Designing an antibody Fv against a DUF5615 family PIN-like protein

This site on a DUF5615 family PIN-like protein from Cytophagales posed a problem of mixed chemistry. Its helices and loops presented leucines and an isoleucine among glutamates, arginines and exposed backbone, so a binder had to cover nonpolar surface without stranding the polar groups beside it. Nothing was tested at the bench: all structures and outcomes were computed.

Target sequence: MARLLADENFPKPAVEFLRDLGHDIQTLLELGLAGQAIPDGEVLRLSTSMDRCLVTLNRKDFIKLHSQQPKHAGIIICKVDADFQALAQRVDDCLPQGFLNGQLLRVQRLPE

Starting Fv: VH: EVQLVESGGGLVQPGGSLRLSCAASGFTSNIINVNWVRQAPGKGLEWVGQILTLVLLETTHYAESVKGRFTISRDDSKNSLYLQMNSLKTEDTAVYYCARNQPVGRVVFEYWGQGTTVTVSS VL: DIVMTQTPLSLSVTPGQPASISCKSSQSVDLPYGDALLNWVLQKPGQSPQRLIYEASNRDSGVPDRFSGSGSGTDFTLKISRVEAEDVGVYYCMQTLGHPTFGQGTKLEIK

Co-folded model of the target and the binder:
């Protein structure tokens, strides 16, 4: 079980599947922060202050932020996938048995 | 118990100033996303402005009708938010509400205060 | 600004009968892969506004299940399956995808 924060563009059905899998996940939408144009660096600082690993579809910007701000509670970057259950499962599969602090984890689509 | 209380309303002449307060209690997060909304007599609701405060970010946004005249600020030591209204016009006459959310499981405008009345009249 | 248009602007309903209020936005208020940022707010006579529905269809705590919201994109509906006397007031739709904007309000009365 992991403590996660999803940005507003992470698919809501995938959030629900992750909860069904037993994860403690919150979203920027649920925090009242959707549509507020929050800079990605501030999103990462927020997730860190909450002791939550960030889950996002925004791969490029968070790879860059990881190199610039390596002290965080974890980042999981995902590719867009219309199969939201499979996306949630791949996020679950990539989570380590240890703590997530300072980790950048990449979730890929399954090979065909 | 979650509460929002507006105060500071009153009667003021055109061109005058007032400072409204929004006092919050029972909120469990340092995330601040508070909106001011007003309602002129016999009219509908109109958004006035917003303050958003996160870890390092603090931003304010205003409706065009009040931009340059109204300023939203906060005082951390008093857990209070303020709406400074300058160069008041008769069309600013309204009941002013502040609205906020509990961060967990809810979106914006979850809680509203009771309102405070501003009358701008000669 | 995103313009919100409500119809009707007033309605008078016999107790126990259904009511329906339409809200249209000038552009989509949906999040990508998510719900619309569309809310319904009720202001009862002499009271502060209170939110009833968020994300188009989710009822706030304490809101009776006779209230239901639906819709996406630009077209939204609030339905009350059986209107009661306590339901009188003015109903507003409001979007929060951009800076918040409200519909004109729909006054609900009991006849």
């Amino acid at each position: 079980m992991a403590r996660l924060l999803a940005d507003e563009n992470f698919p809501k059905p995938a959030v629900e599947f992750l909860r069904d899998l037993g994860h403690d996940i919150q979203t920027l939408l649920e925090l009242g922060l959707a549509g507020q144009a929050i800079p990605d660096g501030e999103v990462l600082r927020l997730s860190t202050s909450m002791d939550r690993c960030l889950v996002t579809l925004n791969r490029k910007d968070f790879i860059k932020l990881h190199s610039q701000q390596p002290k965080h509670a974890g980042i999981i970057i995902c590719k867009v996938d219309a199969d939201f259950q499979a996306l949630a499962q791949r996020v679950d599969d990539c989570l380590p048995q240890g703590f997530l602090n300072g980790q950048l984890l990449r979730v890929q689509r399954l090979p065909e | 118990e979650v509460q929002l209380v507006e105060s500071g309303g009153g009667l003021v002449q055109p061109g005058g100033s007032l400072r409204l307060s929004c006092a919050a209690s029972g909120f469990t997060s340092n995330i601040i996303n508070v909106n001011w909304v007003r309602q002129a007599p016999g009219k509908g609701l109109e958004w006035v402005g917003q303050i958003l405060t996160l870890v390092l970010l603090e931003t304010t946004h205003y409706a065009e009708s009040v931009k340059g005249r109204f300023t939203i600020s906060r005082d951390d030591s008093k857990n209070s938010l303020y709406l400074q209204m300058n160069s008041l016009k008769t069309e600013d006459t309204a009941v002013y509400y502040c609205a906020r959310n509990q961060p967990v499981g809810r979106v914006v405008f979850e809680y509203w205060g009771q309102g405070t009345t501003v009358t701008v009249s000669s | 600004d995103i313009v919100m248009t409500q119809t009707p602007l007033s309605l008078s309903v016999t107790p126990g009968q259904p009511a329906s209020i339409s809200c249209k936005s000038s552009q989509s208020v949906d999040l990508p892969y998510g719900d619309a940022l569309l809310n319904w707010v009720l202001q009862k006579p002499g009271q502060s506004p209170q939110r009833l529905i968020y994300e188009a269809s989710n009822r706030d705590s304490g809101v009776p299940d006779r209230f239901s919201g639906s819709g996406s994109g630009t077209d939204f509906t609030l339905k009350i399956s059986r209107v009661e006397a306590e339901d009188v007031g003015v109903y507003y739709c409001m979007q929060t995808l951009g800076h918040p904007t409200f519909g004109q309000g729909t006054k609900l009365e009991i006849k």

Antibody residues are labelled HC (heavy chain) or LC (light chain), and all others belong to the target. Numbering is sequential along each chain, not by an antibody scheme.

In the starting model, CDR-H2 set HC Leu54 against target Leu33, Ile38 and Glu42, while the backbone of HC residues 55 to 57 hydrogen-bonded to that glutamate. CDR-H3 followed the target from Leu29 to Gly32, and CDR-L1 covered the area around target Lys12.

Round 1. HC Asn33→Tyr, HC Leu54→Gly and HC Arg106→Gly together ranked far worse than the start. HC Asn33 had hydrogen-bonded to the backbone of target Gly32, HC Leu54 had covered its nonpolar patch, and HC Arg106 had shared a main-chain hydrogen bond with target Glu30. The variant could not be placed reliably on the target. Glycine removes packing and loosens loops, and tyrosine needs more room than asparagine, so any of the three could have contributed.

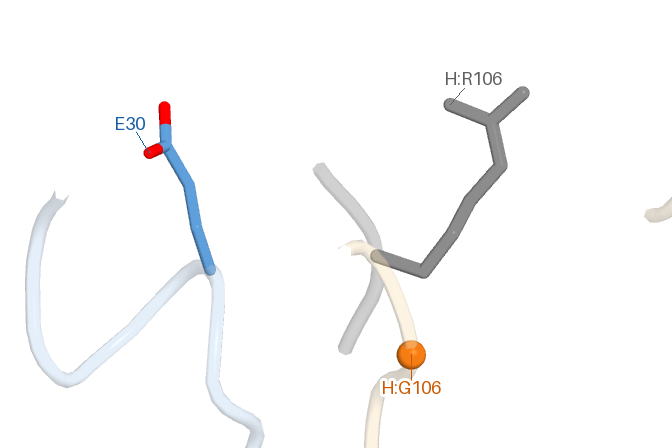
HC Arg106→Gly beside target Glu30, with the old side chain gray, the new one orange and the target blue. In every panel, a dashed line is a polar contact in that particular model; only those that persist from model to model count as bonds in the text.

Round 2. With HC Leu54→Asn, LC Leu31→Tyr and LC Leu97→Ile, predicted affinity fell sharply. LC Leu31 had rested on target Leu29 and Ala34, whereas LC Leu97 had only grazed Gly35. No dependable complex emerged, leaving the two light-chain changes inseparable from the loss of HC Leu54.

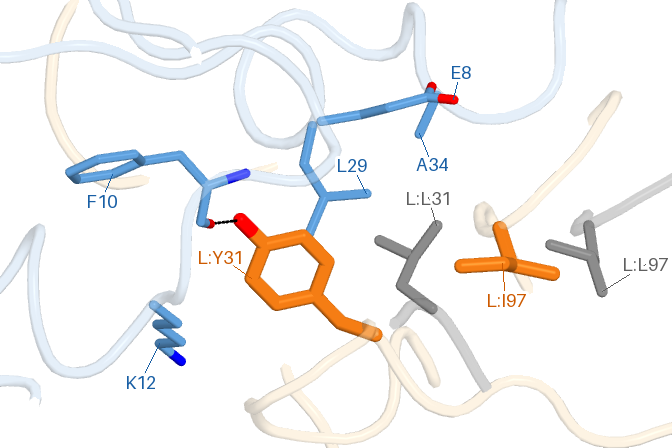
LC Leu31→Tyr and LC Leu97→Ile, with target Glu8, Phe10, Lys12, Leu29 and Ala34.

Round 3. HC Leu54→Lys alone gave a much poorer predicted binder. The leucine's packing against target Leu33, Ile38 and Glu42 gave way to an uncertain binding mode. Lysine might have paired with the glutamate, but the cost of bringing a charge against two aliphatic side chains probably dominated.

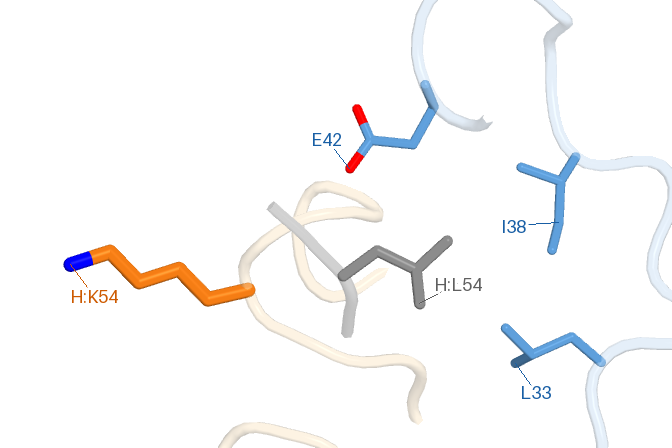
HC Leu54→Lys, laid onto the earlier design's pose, with target Leu33, Ile38 and Glu42.

Round 4. HC Asn101→Thr alone gave a much better predicted binder, which became the best design so far. The asparagine had hydrogen-bonded to the backbone of target Leu31, yet the threonine made no persistent contact. Instead, the rest of CDR-H3 engaged differently: HC Pro103 settled on target Leu31, the backbone of HC Gly105 bonded to Gln26, and HC Arg106 approached the like-charged Arg19. Lost were the main-chain bond from HC Arg106 to target Glu30, and the packing of HC Val107 on Leu29 and HC Ile31 on Leu46. The benefit was presumably indirect, with the β-branched threonine favoring a loop shape that fitted better.

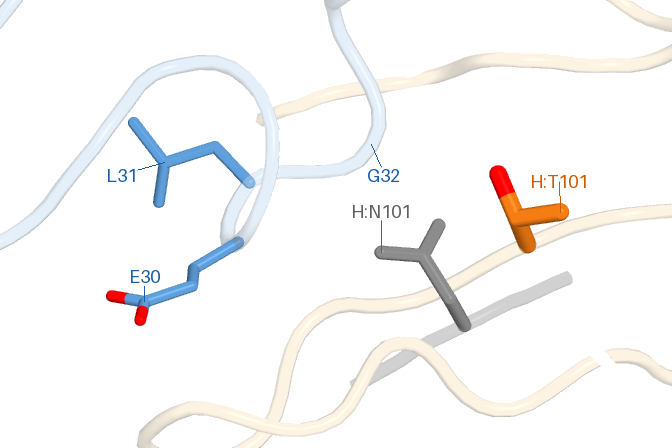
HC Asn101→Thr with target Glu30, Leu31 and Gly32.

Round 5. The combination of HC Ile31→Leu, HC Val55→Leu and LC Tyr33→Asn was predicted to be strongly deleterious. HC Ile31 had lain against target Leu31 and Leu33, and HC Val55 against Arg45 and Leu46. LC Tyr33 had covered target Pro11 and Phe84 while bonding to Lys12 through the main chain. Altered aliphatic shapes or the missing ring might have spoiled the fit, but there was no trustworthy structure in which to check.

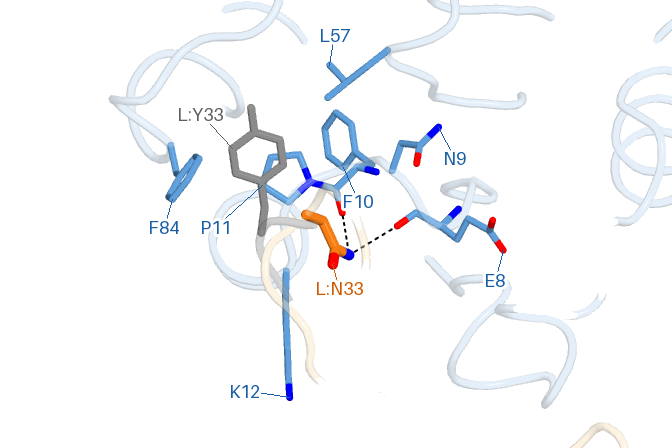
LC Tyr33→Asn with target Glu8 through Lys12, Leu57 and Phe84.

Round 6. HC Gly105→Thr, HC Arg106→Lys and LC Asp35→Gln ranked worse than the best design so far. Both heavy-chain positions disengaged, giving up the backbone bond to target Gln26 and the packing against Arg19 and Glu30. LC Gln35 touched target Lys12 and Leu29 but, being neutral, lacked the aspartate's salt bridge to Lys12. Any of these losses could have mattered.

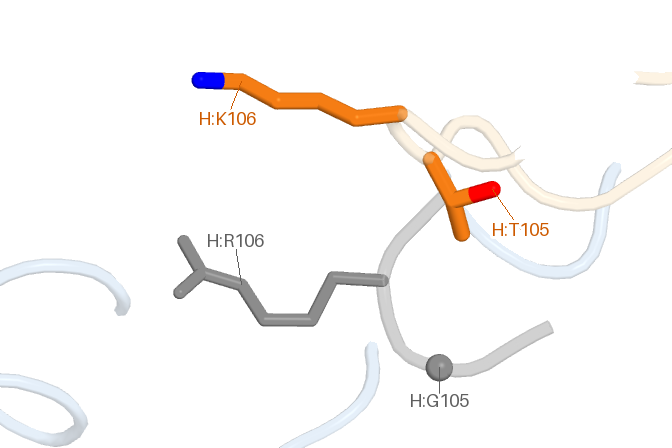
HC Arg106→Lys and HC Gly105→Thr, with the old binder laid onto the new pose.

Round 7. After LC His99→Phe, the Fv was expected to be a much weaker binder. Neither ring made a lasting contact with the target, but CDR-H3 changed its contacts. HC Gly105 lost target Gln26, HC Val108 lost Glu30, and HC Arg106 traded packing on Arg19 for a salt bridge to Glu16, near the positive Lys12. The substitution may have disturbed the loop's support from within the antibody.

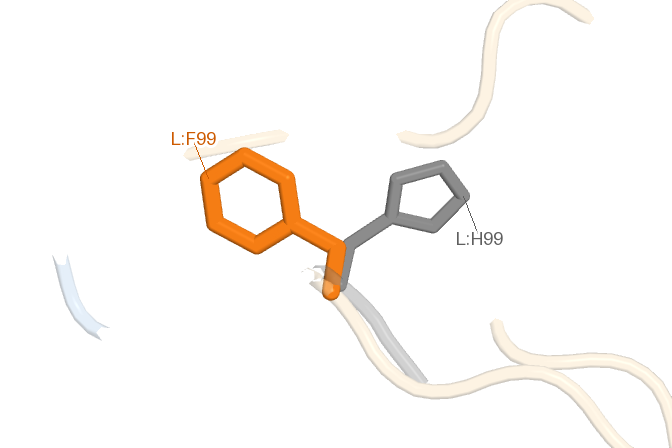
LC His99→Phe, with no target residue near enough to draw.

Round 8. HC Leu52→Ile ranked far worse. Both isomers lay against target Gln36, so the local contact did not explain the drop. Elsewhere, HC Val108 left target Gly32 and LC Leu31 left Glu8, while HC Ile31 reached Leu46, HC Pro103 reached Glu30 and HC Arg106 paired with Glu16. Moving the branch point toward the backbone may have shifted how the Fv sat.

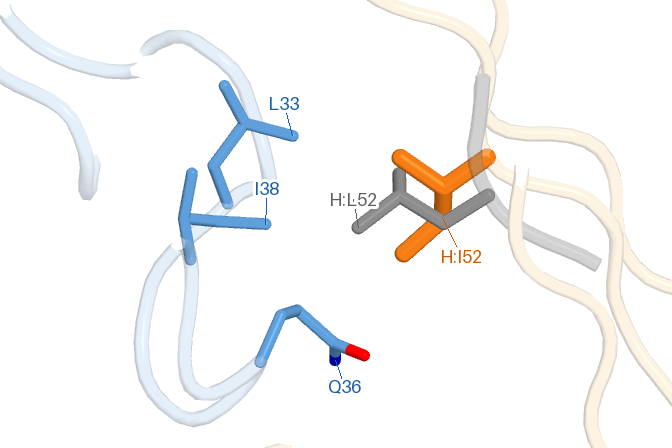
HC Leu52→Ile with target Leu33, Gln36 and Ile38.

Round 9. With HC Leu56→Val, LC Pro32→Lys and LC Leu97→Arg, predicted affinity rose, and all three joined HC Thr101 in the best design so far. The valine preserved the backbone bond to target Glu42 and the packing on Arg45. LC Lys32 brushed target Asn9, where the proline had brushed both Glu8 and Asn9, and LC Arg97 added a glancing contact with Glu8 to the one with Gly35. Positive charge near that glutamate may have helped, but such small contact changes singled out no substitution.

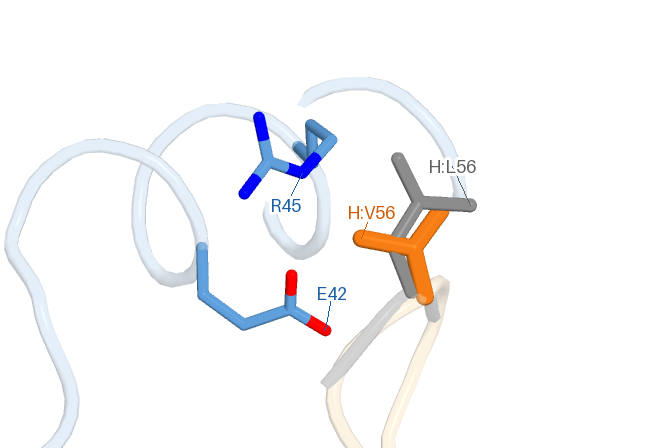
HC Leu56→Val with target Glu42 and Arg45.

Round 10. HC Thr53→Ile was predicted to be neutral and was not kept. Neither side chain engaged the target steadily, which probably explained the tolerance. A new contact between HC Leu57 and target Pro39 brought no evident gain.

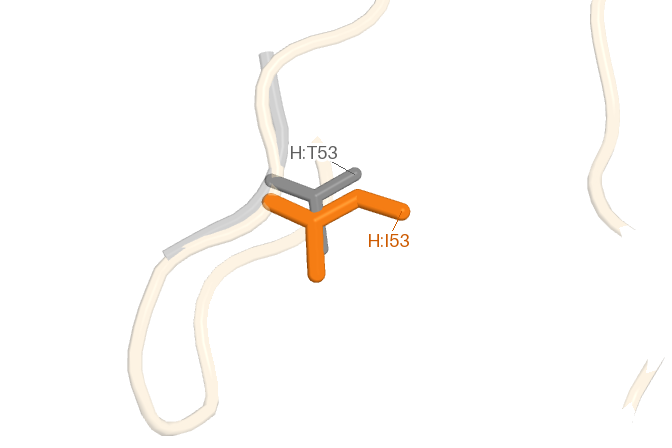
HC Thr53→Ile, with no target residue within drawing range.

Round 11. HC Leu54→Asn, this time alone, made predicted affinity fall steeply. The leucine had still covered target Leu33, Ile38 and Glu42, and without it no convincing complex was modelled. Asparagine is roughly leucine's shape but polar, which suggested that this patch needed hydrocarbon. This substitution might also have been enough to cause the drop in round 2.

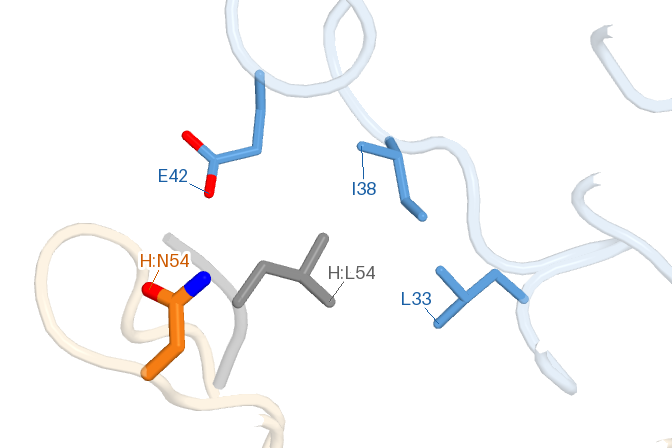
HC Leu54→Asn, laid onto the earlier design's pose, with target Leu33, Ile38 and Glu42.

Round 12. HC Ile31→Phe, HC Leu54→Ile and LC Glu55→Asp produced a far poorer predicted binder. The original heavy-chain residues had both touched target Leu33, and LC Glu55 had leaned on Leu29; the variant's placement was too uncertain to assign new contacts. Both heavy-chain replacements were hydrophobic, hinting that shape mattered too, although the shortened light-chain acid could also have been responsible.

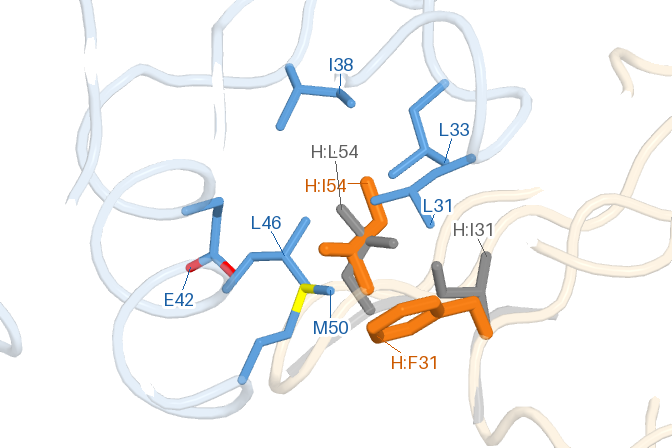
HC Leu54→Ile and HC Ile31→Phe, with target Leu31, Leu33, Ile38, Glu42, Leu46 and Met50.

Round 13. HC Val108→Gly was predicted to be highly deleterious. The valine had lain across target Glu30, Leu31 and Gly32, and glycine held none of them. HC Gly105 also lost its bond to target Gln26, and HC Ile31 exchanged Leu31 for Leu46. Removing the side chain probably both left a gap and loosened CDR-H3, which renewed packing of HC Val107 on target Leu29 did not offset.

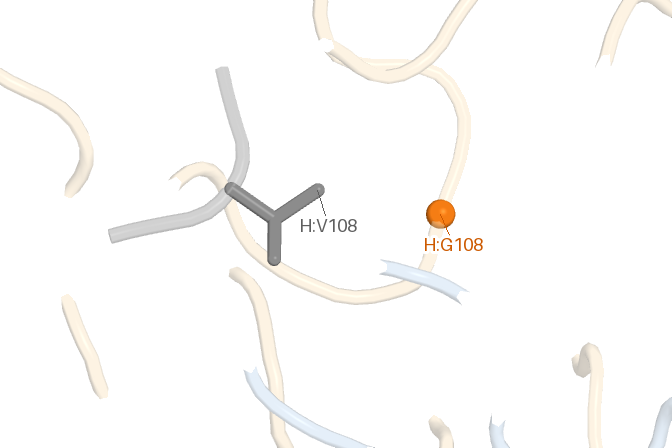
HC Val108→Gly, with the old binder laid onto the new pose.

Round 14. HC Val108→Leu, LC Lys32→Leu and LC Tyr33→Thr ranked about level with the best design so far and were not adopted. HC Leu108 retained only target Gly32, and LC Leu32 still skimmed Asn9. LC Thr33 packed against target Asn9, giving up the tyrosine's contacts with Pro11, Leu57 and Phe84 and its main-chain bond to Lys12. LC Asp35 replaced LC Leu31 on target Leu29. The aromatic ring thus seemed dispensable in this combination, though gains and losses may have cancelled.

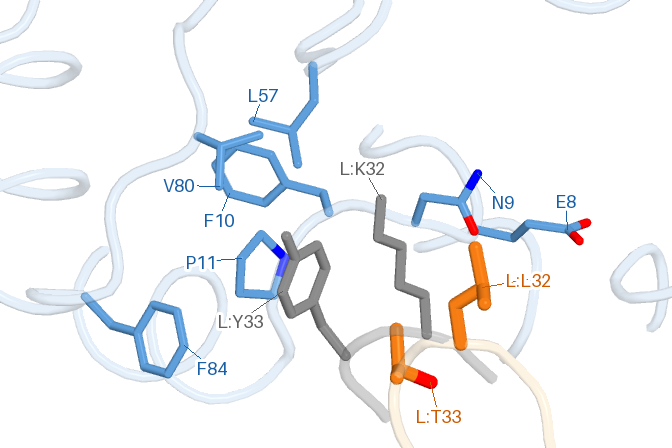
LC Tyr33→Thr and LC Lys32→Leu, with target Glu8 through Pro11, Leu57, Val80 and Phe84.

The best design overall came from round 9 and carried HC Leu56→Val, HC Asn101→Thr, LC Pro32→Lys and LC Leu97→Arg. It ranked far better than the start, and its interface was modelled with confidence.

Final Fv: VH: EVQLVESGGGLVQPGGSLRLSCAASGFTSNIINVNWVRQAPGKGLEWVGQILTLVVLETTHYAESVKGRFTISRDDSKNSLYLQMNSLKTEDTAVYYCARTQPVGRVVFEYWGQGTTVTVSS VL: DIVMTQTPLSLSVTPGQPASISCKSSQSVDLKYGDALLNWVLQKPGQSPQRLIYEASNRDSGVPDRFSGSGSGTDFTLKISRVEAEDVGVYYCMQTRGHPTFGQGTKLEIK

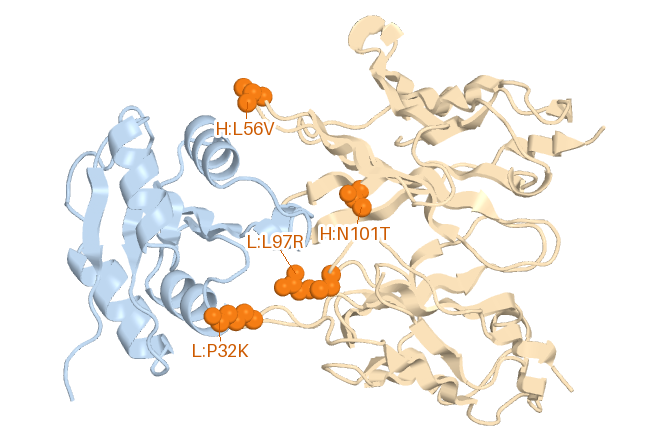
The whole final complex, with the target pale blue, the binder pale orange and side chains that differ from the start as orange spheres.

For this target, the predictions favored aliphatic packing bordered by backbone hydrogen bonds. The clearest preferences were leucine at HC 54, against target Leu33 and Ile38, and leucine over isoleucine at HC 52, beside Gln36. The best model also kept HC Ile31 on target Leu31 and Leu33, and the CDR-H2 backbone around Glu42. In CDR-H3, the predictions favored threonine at HC 101 and a nonpolar side chain at HC 108, over target Gly32. Less directly, they supported HC Gly105 at target Gln26, HC Arg106 pairing with Glu16 and Glu30, and LC Asp35 opposite Lys12. They disfavored polar or charged residues at HC 54, glycine at HC 108, and phenylalanine at LC 99, even though that position made no steady contact with the target.